Designing a minibinder against a Caudoviricetes tail terminator

The target is the tail terminator from Caudoviricetes: MVEVVEPPDGETLAVQYLAALLAGQPGFESVEVSGSLASEDPDFEPPAEAVVVRGTGGAPRDVLVTDAQITLTAWAATPGAEIRAGEIARRCAALMVAAERLGFMAGTACTRVQVFSVPYNDPDPTTGRARYSATYGVSLRGHVVRV

The starting design is a 77-residue minibinder: MKEERKERRKKRLRRLLKLYKRDLEFSIEMREKYKELRKDDGTDISREDIEEHLEVLSIMINYNNKQIAKVKRKLKQ

In silico complex, binder last:
């Protein structure tokens, strides 16, 4: 039997972390958080206010820790709702940075959060829907699996 | 078509359930650790930070319990 370290799924961990904390934030309960693969579910309905979490790369740091790159896009309901999209993005930015102080992101240890890009206005080029984007590096612990 | 789609959905739901249960177990374990730290006068972590961690962990536990119940309900359909 061999023990190996499965790298963390940074996208899924960030989804769970943000979804749980946003649900408890007044004014942000309507925001739905999903990963990049949610659109492959035929039952998926696009939410009116959303944060889409996308794992956009990363690198191993050591045996247990991976530096995951996470890109968040915050969507508001209509093309003209840029102030709201920015509000959602900035609240997510605060929550992402807090994970370093907390020492965890959902079900795993988090030792560092690096801001690669603060939220910026990034409207959807196809629909014009209001959208903000931001990018983070998060250092997350993997878990031991016996194979 | 309908049976393949239903089976893929159930497989996804079972994966989500496993993930939520793992996250719940981690959050409970961490909450117990911070409860013990709260009793220890010699820790490097401030009392204010300990209480913040406990509050956040309670939120995570509540969320995970709700998601586990939701997924279990969907698996019965």
């Amino acid at each position: 039997m061999v023990e190996v370290v499965e790298p963390p799924d940074g996208e899924t961990l960030a989804v769970q972390y943000l979804a749980a904390l946003l649900a408890g934030q007044p004014g942000f309960e309507s925001v739905e958080v999903s990963g990049s693969l949610a659109s492959e579910d035929p039952d998926f309905e696009p939410p009116a206010e959303a944060v889409v979490v996308r794992g956009t790369g990363g690198a191993p740091r050591d045996v247990l820790v991976t530096d995951a790159q996470i890109t968040l896009t915050a969507w508001a309901a209509t093309p003209g709702a840029e102030i709201r999209a920015g509000e959602i993005a900035r609240r997510c930015a605060a929550l992402m940075v807090a994970a370093e102080r907390l020492g965890f992101m959902a079900g795993t240890a988090c030792t560092r959060v690096q801001v690669f890009s603060v939220p910026y206005n990034d409207p959807d080029p196809t629909t014009g829907r209001a959208r903000y984007s931001a990018t983070y590096g998060v250092s997350l612990r993997g878990h031991v699996v016996r194979v | 078509m309908k049976e393949e789609r239903k089976e893929r959905r159930k497989k996804r739901l079972r994966r989500l359930l496993k993930l939520y249960k793992r996250d719940l177990e981690f959050s409970i374990e961490m909450r117990e650790k911070y409860k013990e730290l709260r009793k220890d006068d010699g820790t490097d972590i401030s009392r204010e930070d300990i209480e913040e961690h406990l509050e956040v962990l309670s939120i995570m536990i509540n969320y995970n319990n709700k998601q586990i119940a939701k997924v279990k309900r969907k698996l019965k359909q």

Every structure and binding outcome here comes from computation rather than measurement.

1. In the binder's second helix, Glu52 forms a salt bridge with target Arg101, and Leu57 rests against target Phe104. Does E52D with L57I improve on the starting design? No, predicted binding declines. The variant cannot be placed reliably on the target, so its contacts offer no explanation, and both substitutions are dropped.

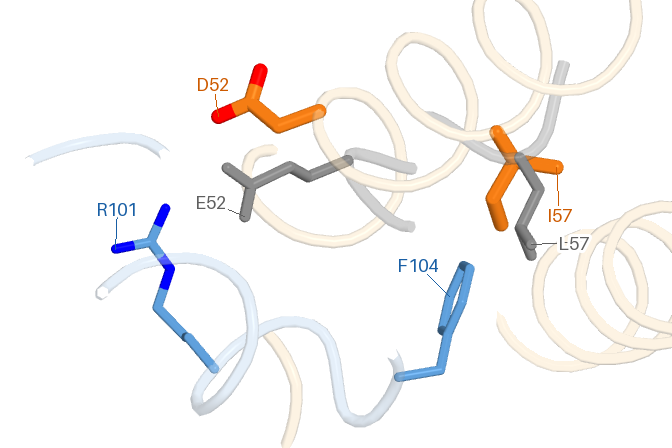
E52D and L57I near target Arg101 and Phe104, with old side chains gray, new ones orange and target residues blue. The close-ups each come from a single predicted structure, whose polar contacts are dashed; some don't hold up in repeat predictions, and the text doesn't count them.

2. Consider R9G with F26Y in the first helix, where Arg9 pairs with target Asp43 and Phe26 lies against target Phe104, Gly107 and Thr108. Does this raise, lower or preserve predicted binding? It lowers it. Tyr26 keeps those contacts and adds a hydrogen bond to the backbone of target Ala109, while Gly9 loses the salt bridge. Glycine may loosen the helix, but the two effects are not separated here.

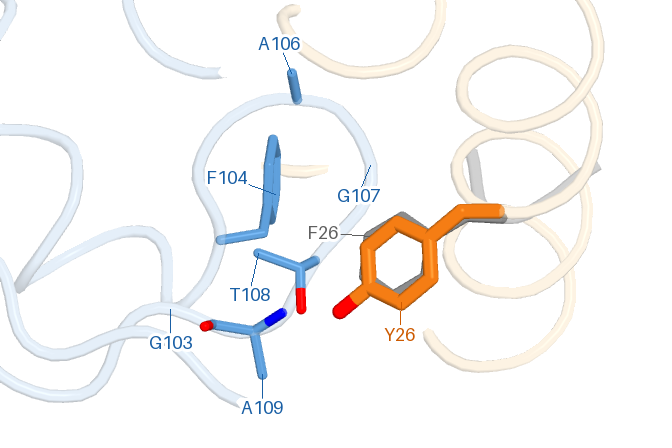
F26Y beside target Phe104, Gly107, Thr108 and Ala109.

3. Binder Tyr34 only grazes target Leu102, while Tyr63 sits on the target helix at Ala19 and Ala20. Would Y34W with Y63V give a better binder? No, a far worse one is predicted, with no dependable bound arrangement. Valine may be too short to cover the alanines, or tryptophan too bulky for its site.

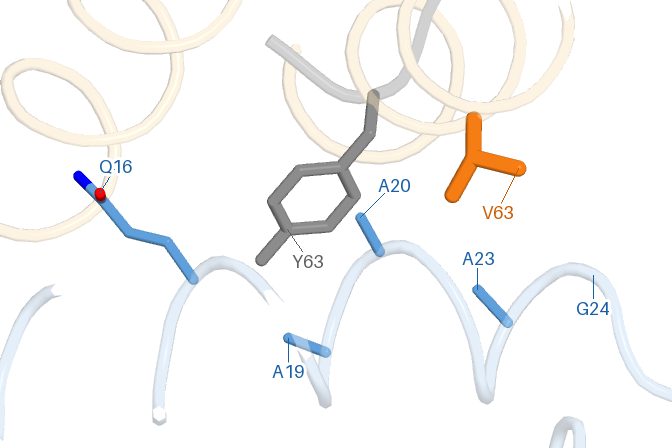
Y63V near target Gln16, Ala19 and Ala20.

4. Binder Arg12 forms a salt bridge with target Asp41, and His53 hydrogen-bonds to the backbone of target Arg101 and Leu102 while leaning on the latter. Does R12K with H53Y tend to improve or spoil binding? In the prediction, it spoils it. Lys12 holds no lasting contact, and Tyr53 touches both residues but bonds only to Arg101. Elsewhere contacts shift, with binder Arg22 losing its bond to target His143. Either substitution could be responsible.

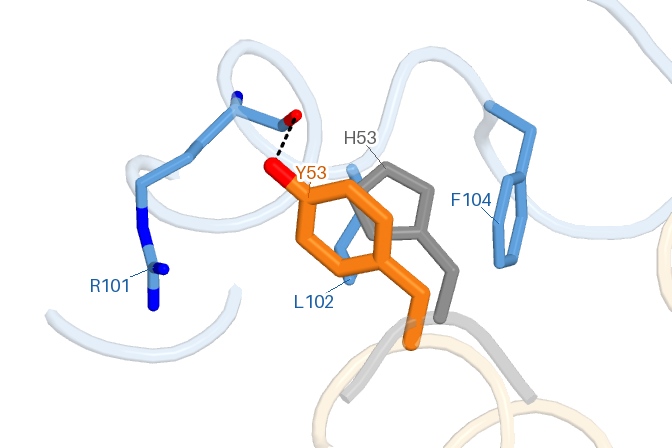
H53Y beside target Arg101, Leu102 and Phe104.

5. Binder Met60, in the second helix, nestles against target Ala20 and Ala106. Is M60S a favourable change? No, it is predicted to be strongly unfavourable, and no convincing complex emerges. Small, polar serine probably cannot fill the nonpolar space that methionine spans.

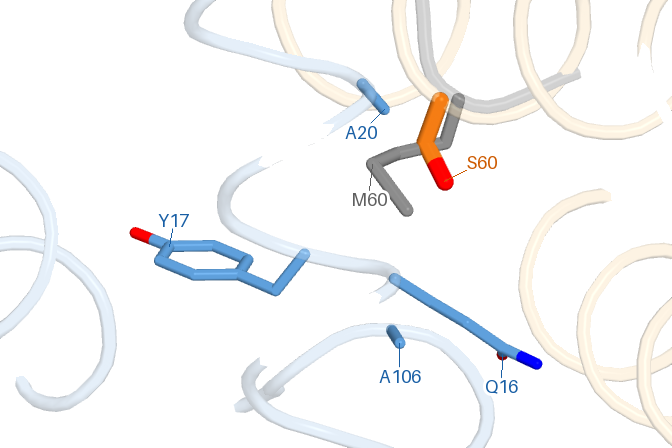
M60S laid onto the earlier design's pose, near target Tyr17, Ala20 and Ala106.

6. H53W alone replaces the histidine that bonds to the target backbone at Arg101 and Leu102. Is binding improved over the running best, still the starting design? No, predicted binding falls sharply. The variant's placement is uncertain, but the large indole ring plausibly fits poorly so close to the target backbone.

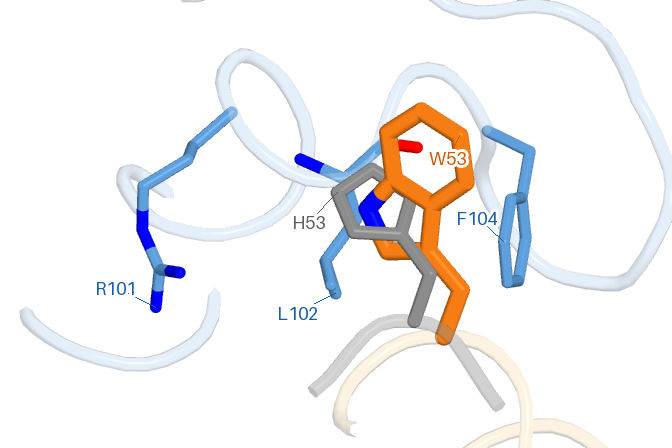
H53W near target Arg101, Leu102 and Phe104.

7. Consider R9E, which reverses the charge of the binder arginine paired with target Asp43. Does it raise, lower or preserve predicted binding? It raises it, and this becomes the running best. Glu9 has no stable target partner at this stage, so the contacts do not explain the gain, though the old salt bridge appears dispensable.

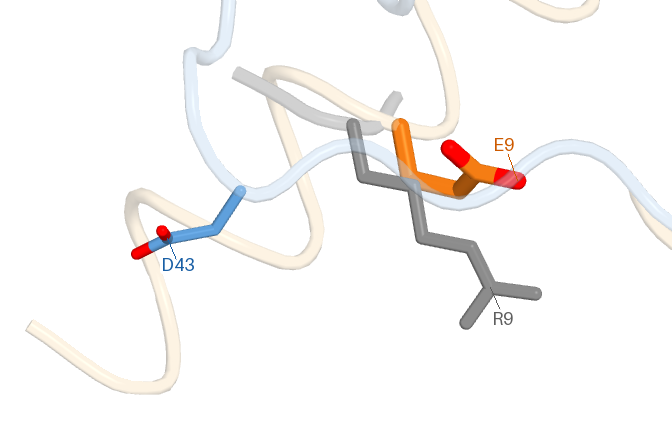
R9E with target Asp43.

8. In the first helix, binder Leu19 touches target Thr12, while Asp23 touches target Ala106 and hydrogen-bonds to Gln16 and the Gly107 backbone. Would L19S with D23S give a better binder? Yes, a better one is predicted, and both are kept. Each serine hydrogen-bonds to target Gln16, suggesting that small polar groups suit its amide, though neither can be credited alone.

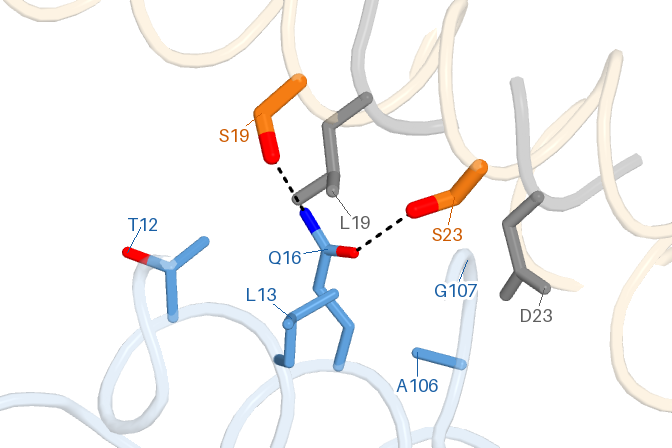
L19S and D23S near target Thr12, Gln16, Ala106 and Gly107.

9. The binder's own Asp41 lies in a loop without lasting target contact, and His53 now touches target Leu102 and bonds to its backbone. Does D41P with H53K improve or spoil binding? It improves predicted binding, and both carry forward. Lys53 bonds to the backbone of target Arg101 and Leu102, while Pro41 finds no partner. Flexible lysine may reach the carbonyls more easily, or proline may stiffen the loop.

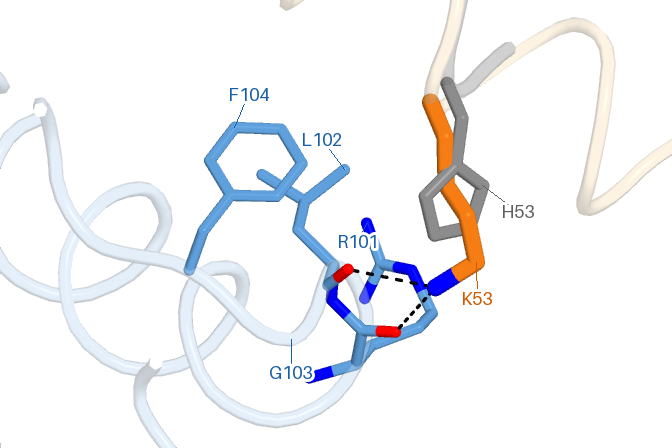
H53K beside target Arg101, Leu102, Gly103 and Phe104.

10. Binder Arg15, in the first helix, has no consistent hold on the target. Is R15Y a favourable change? Yes, it is predicted to be, and it joins the running best. Tyr15 hydrogen-bonds to target Asp9 and lies against Leu37, while binder Arg8 and Glu9 gain contacts with target Glu40. Tyrosine probably suits this mixed site by offering both a hydroxyl and a nonpolar ring.

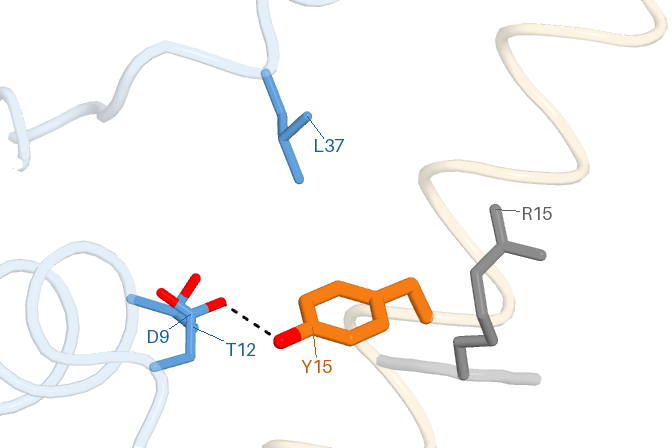
R15Y near target Asp9, Thr12 and Leu37.

11. Binder Glu9 now hydrogen-bonds to target Ser39 and the Glu40 backbone, and Arg22 to target His143. Does E9N with R22T improve on the running best? No, predicted binding is on a par, and neither is kept. Thr22 lets go of His143, while Asn9 touches target Pro42. New contacts from binder Arg5 and Arg12 along that target loop may offset the losses.

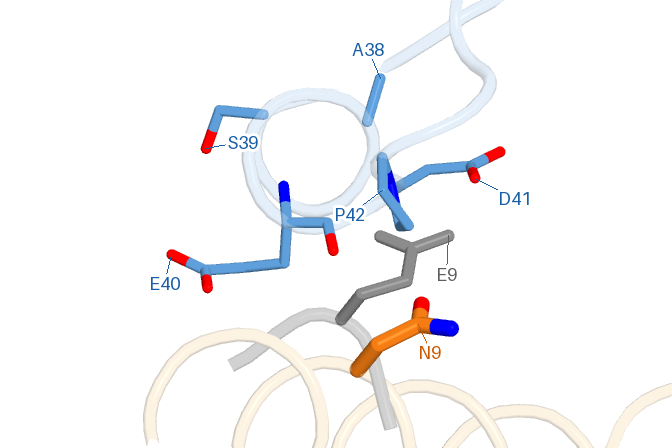
E9N beside the target loop from Ala38 to Pro42.

12. Consider R5Y, early in the first helix, where arginine rests on target Glu40. Does it raise, lower or preserve predicted binding? It preserves it, so Arg5 stays. Tyr5 also rests on Glu40, although binder Glu9 loses its hold there. Either side chain seems able to supply this contact.

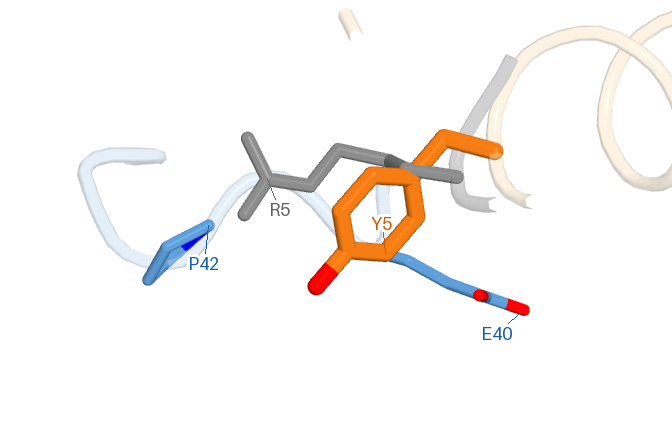
R5Y near target Glu40 and Pro42.

13. Binder Arg8 lies against target Glu40 and forms a salt bridge with it. Would R8K give a better binder? No, an equivalent one is predicted, and Arg8 remains. Lysine reproduces both interactions, suggesting that either long, positive side chain serves.

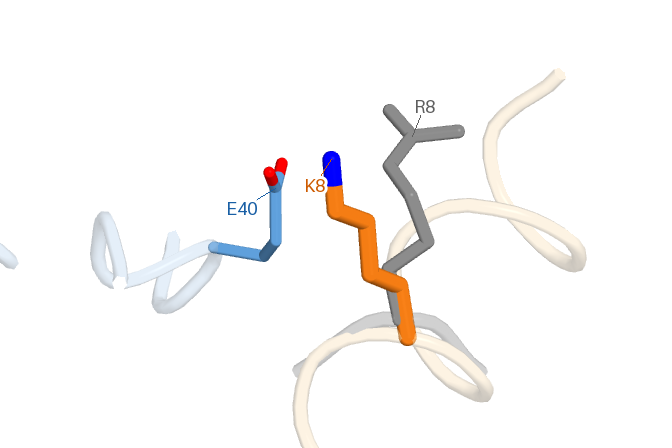
R8K with target Glu40.

14. L57I returns alone, changing the binder leucine against target Phe104. Does it tend to improve or spoil predicted binding? It seems to do neither, and Leu57 stays. Isoleucine makes the same nonpolar contact. This points toward E52D as the problem in step 1, although the surrounding design has since changed.

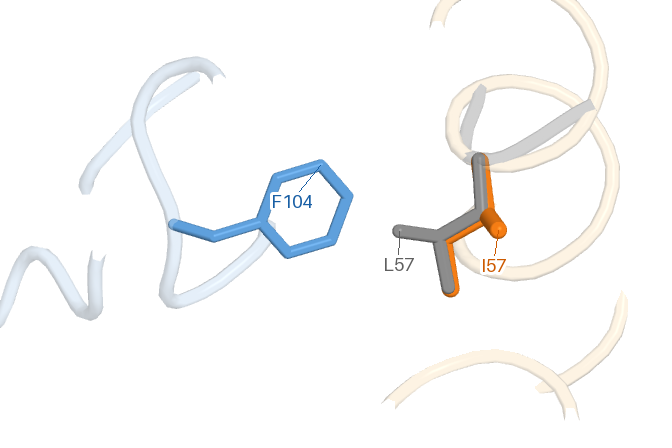
L57I beside target Phe104.

15. F26Y also returns alone, altering the ring that lies on target Phe104, Gly107 and Thr108. Is it favourable? It is predicted to be neutral, and is not adopted. Tyr26 keeps those contacts and again bonds to the backbone of target Ala109, perhaps only repaying the cost of taking its hydroxyl out of water. This casts suspicion on R9G in step 2, albeit in a different background.

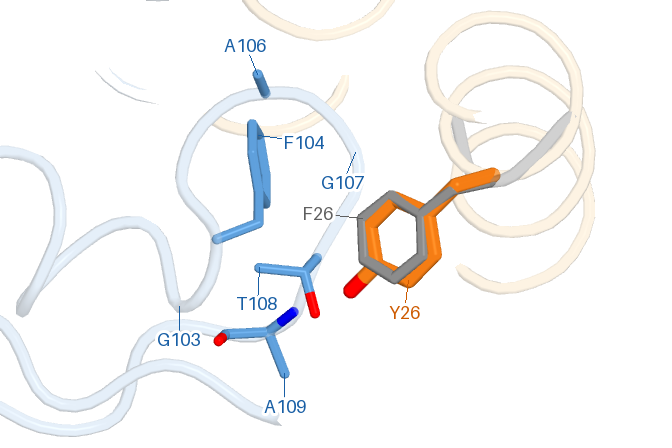
F26Y with target Phe104, Gly107, Thr108 and Ala109.

16. Binder Arg5 touches target Glu40, and Ile59 in the second helix sits against target Ala20 and Leu21. Does R5Y with I59F improve on the running best? No, predicted binding declines, and both are dropped. Tyr5 spreads over target Glu40, Asp41 and Pro42, while Phe59 keeps Leu21 but trades Ala20 for Gly24. Since R5Y alone is neutral, the likelier cause is a poor fit of the larger ring at position 59.

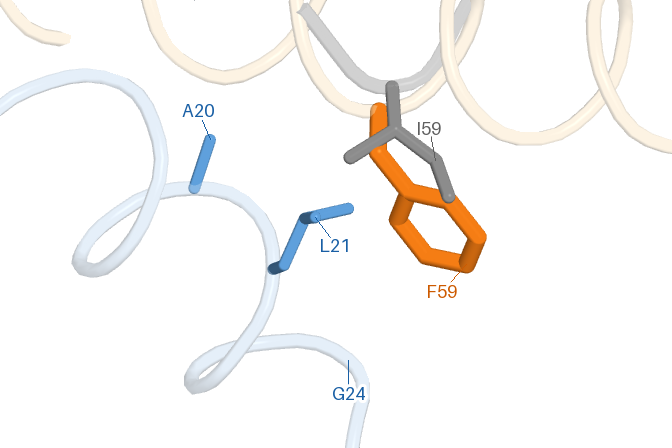
I59F near target Ala20, Leu21 and Gly24.

The overall best carries R9E, R15Y, L19S, D23S, D41P and H53K, and is predicted to bind far better than the start, with a confidently modelled interface: MKEERKEREKKRLRYLLKSYKRSLEFSIEMREKYKELRKDPGTDISREDIEEKLEVLSIMINYNNKQIAKVKRKLKQ

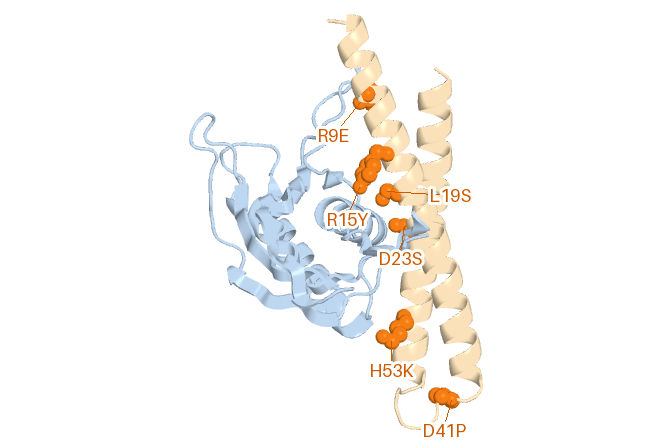
The final complex, with the target pale blue, the binder pale orange and side chains that differ from the start as orange spheres.

For this target, the predictions favour a nonpolar core. Binder Phe26, Val56 and Leu57 gather around target Phe104, while Ile59, Met60 and Tyr63 cover the target helix around Ala20. A long nonpolar side chain at 60 has the clearest support.

Around that core, they favour tyrosine at binder position 15 for target Asp9 and Leu37, serines at 19 and 23 (tested together) for target Gln16, and lysine at 53 (tested with Pro41) for the backbone of target Arg101 and Leu102. Glutamate is preferred to arginine at 9 and probably to aspartate at 52, and either arginine or lysine at 8 pairs with target Glu40.

The predictions argue against serine at 60 and tryptophan at 53. Paired substitutions also warn, less certainly, against glycine at 9, tyrosine at 53, phenylalanine at 59 and valine at 63.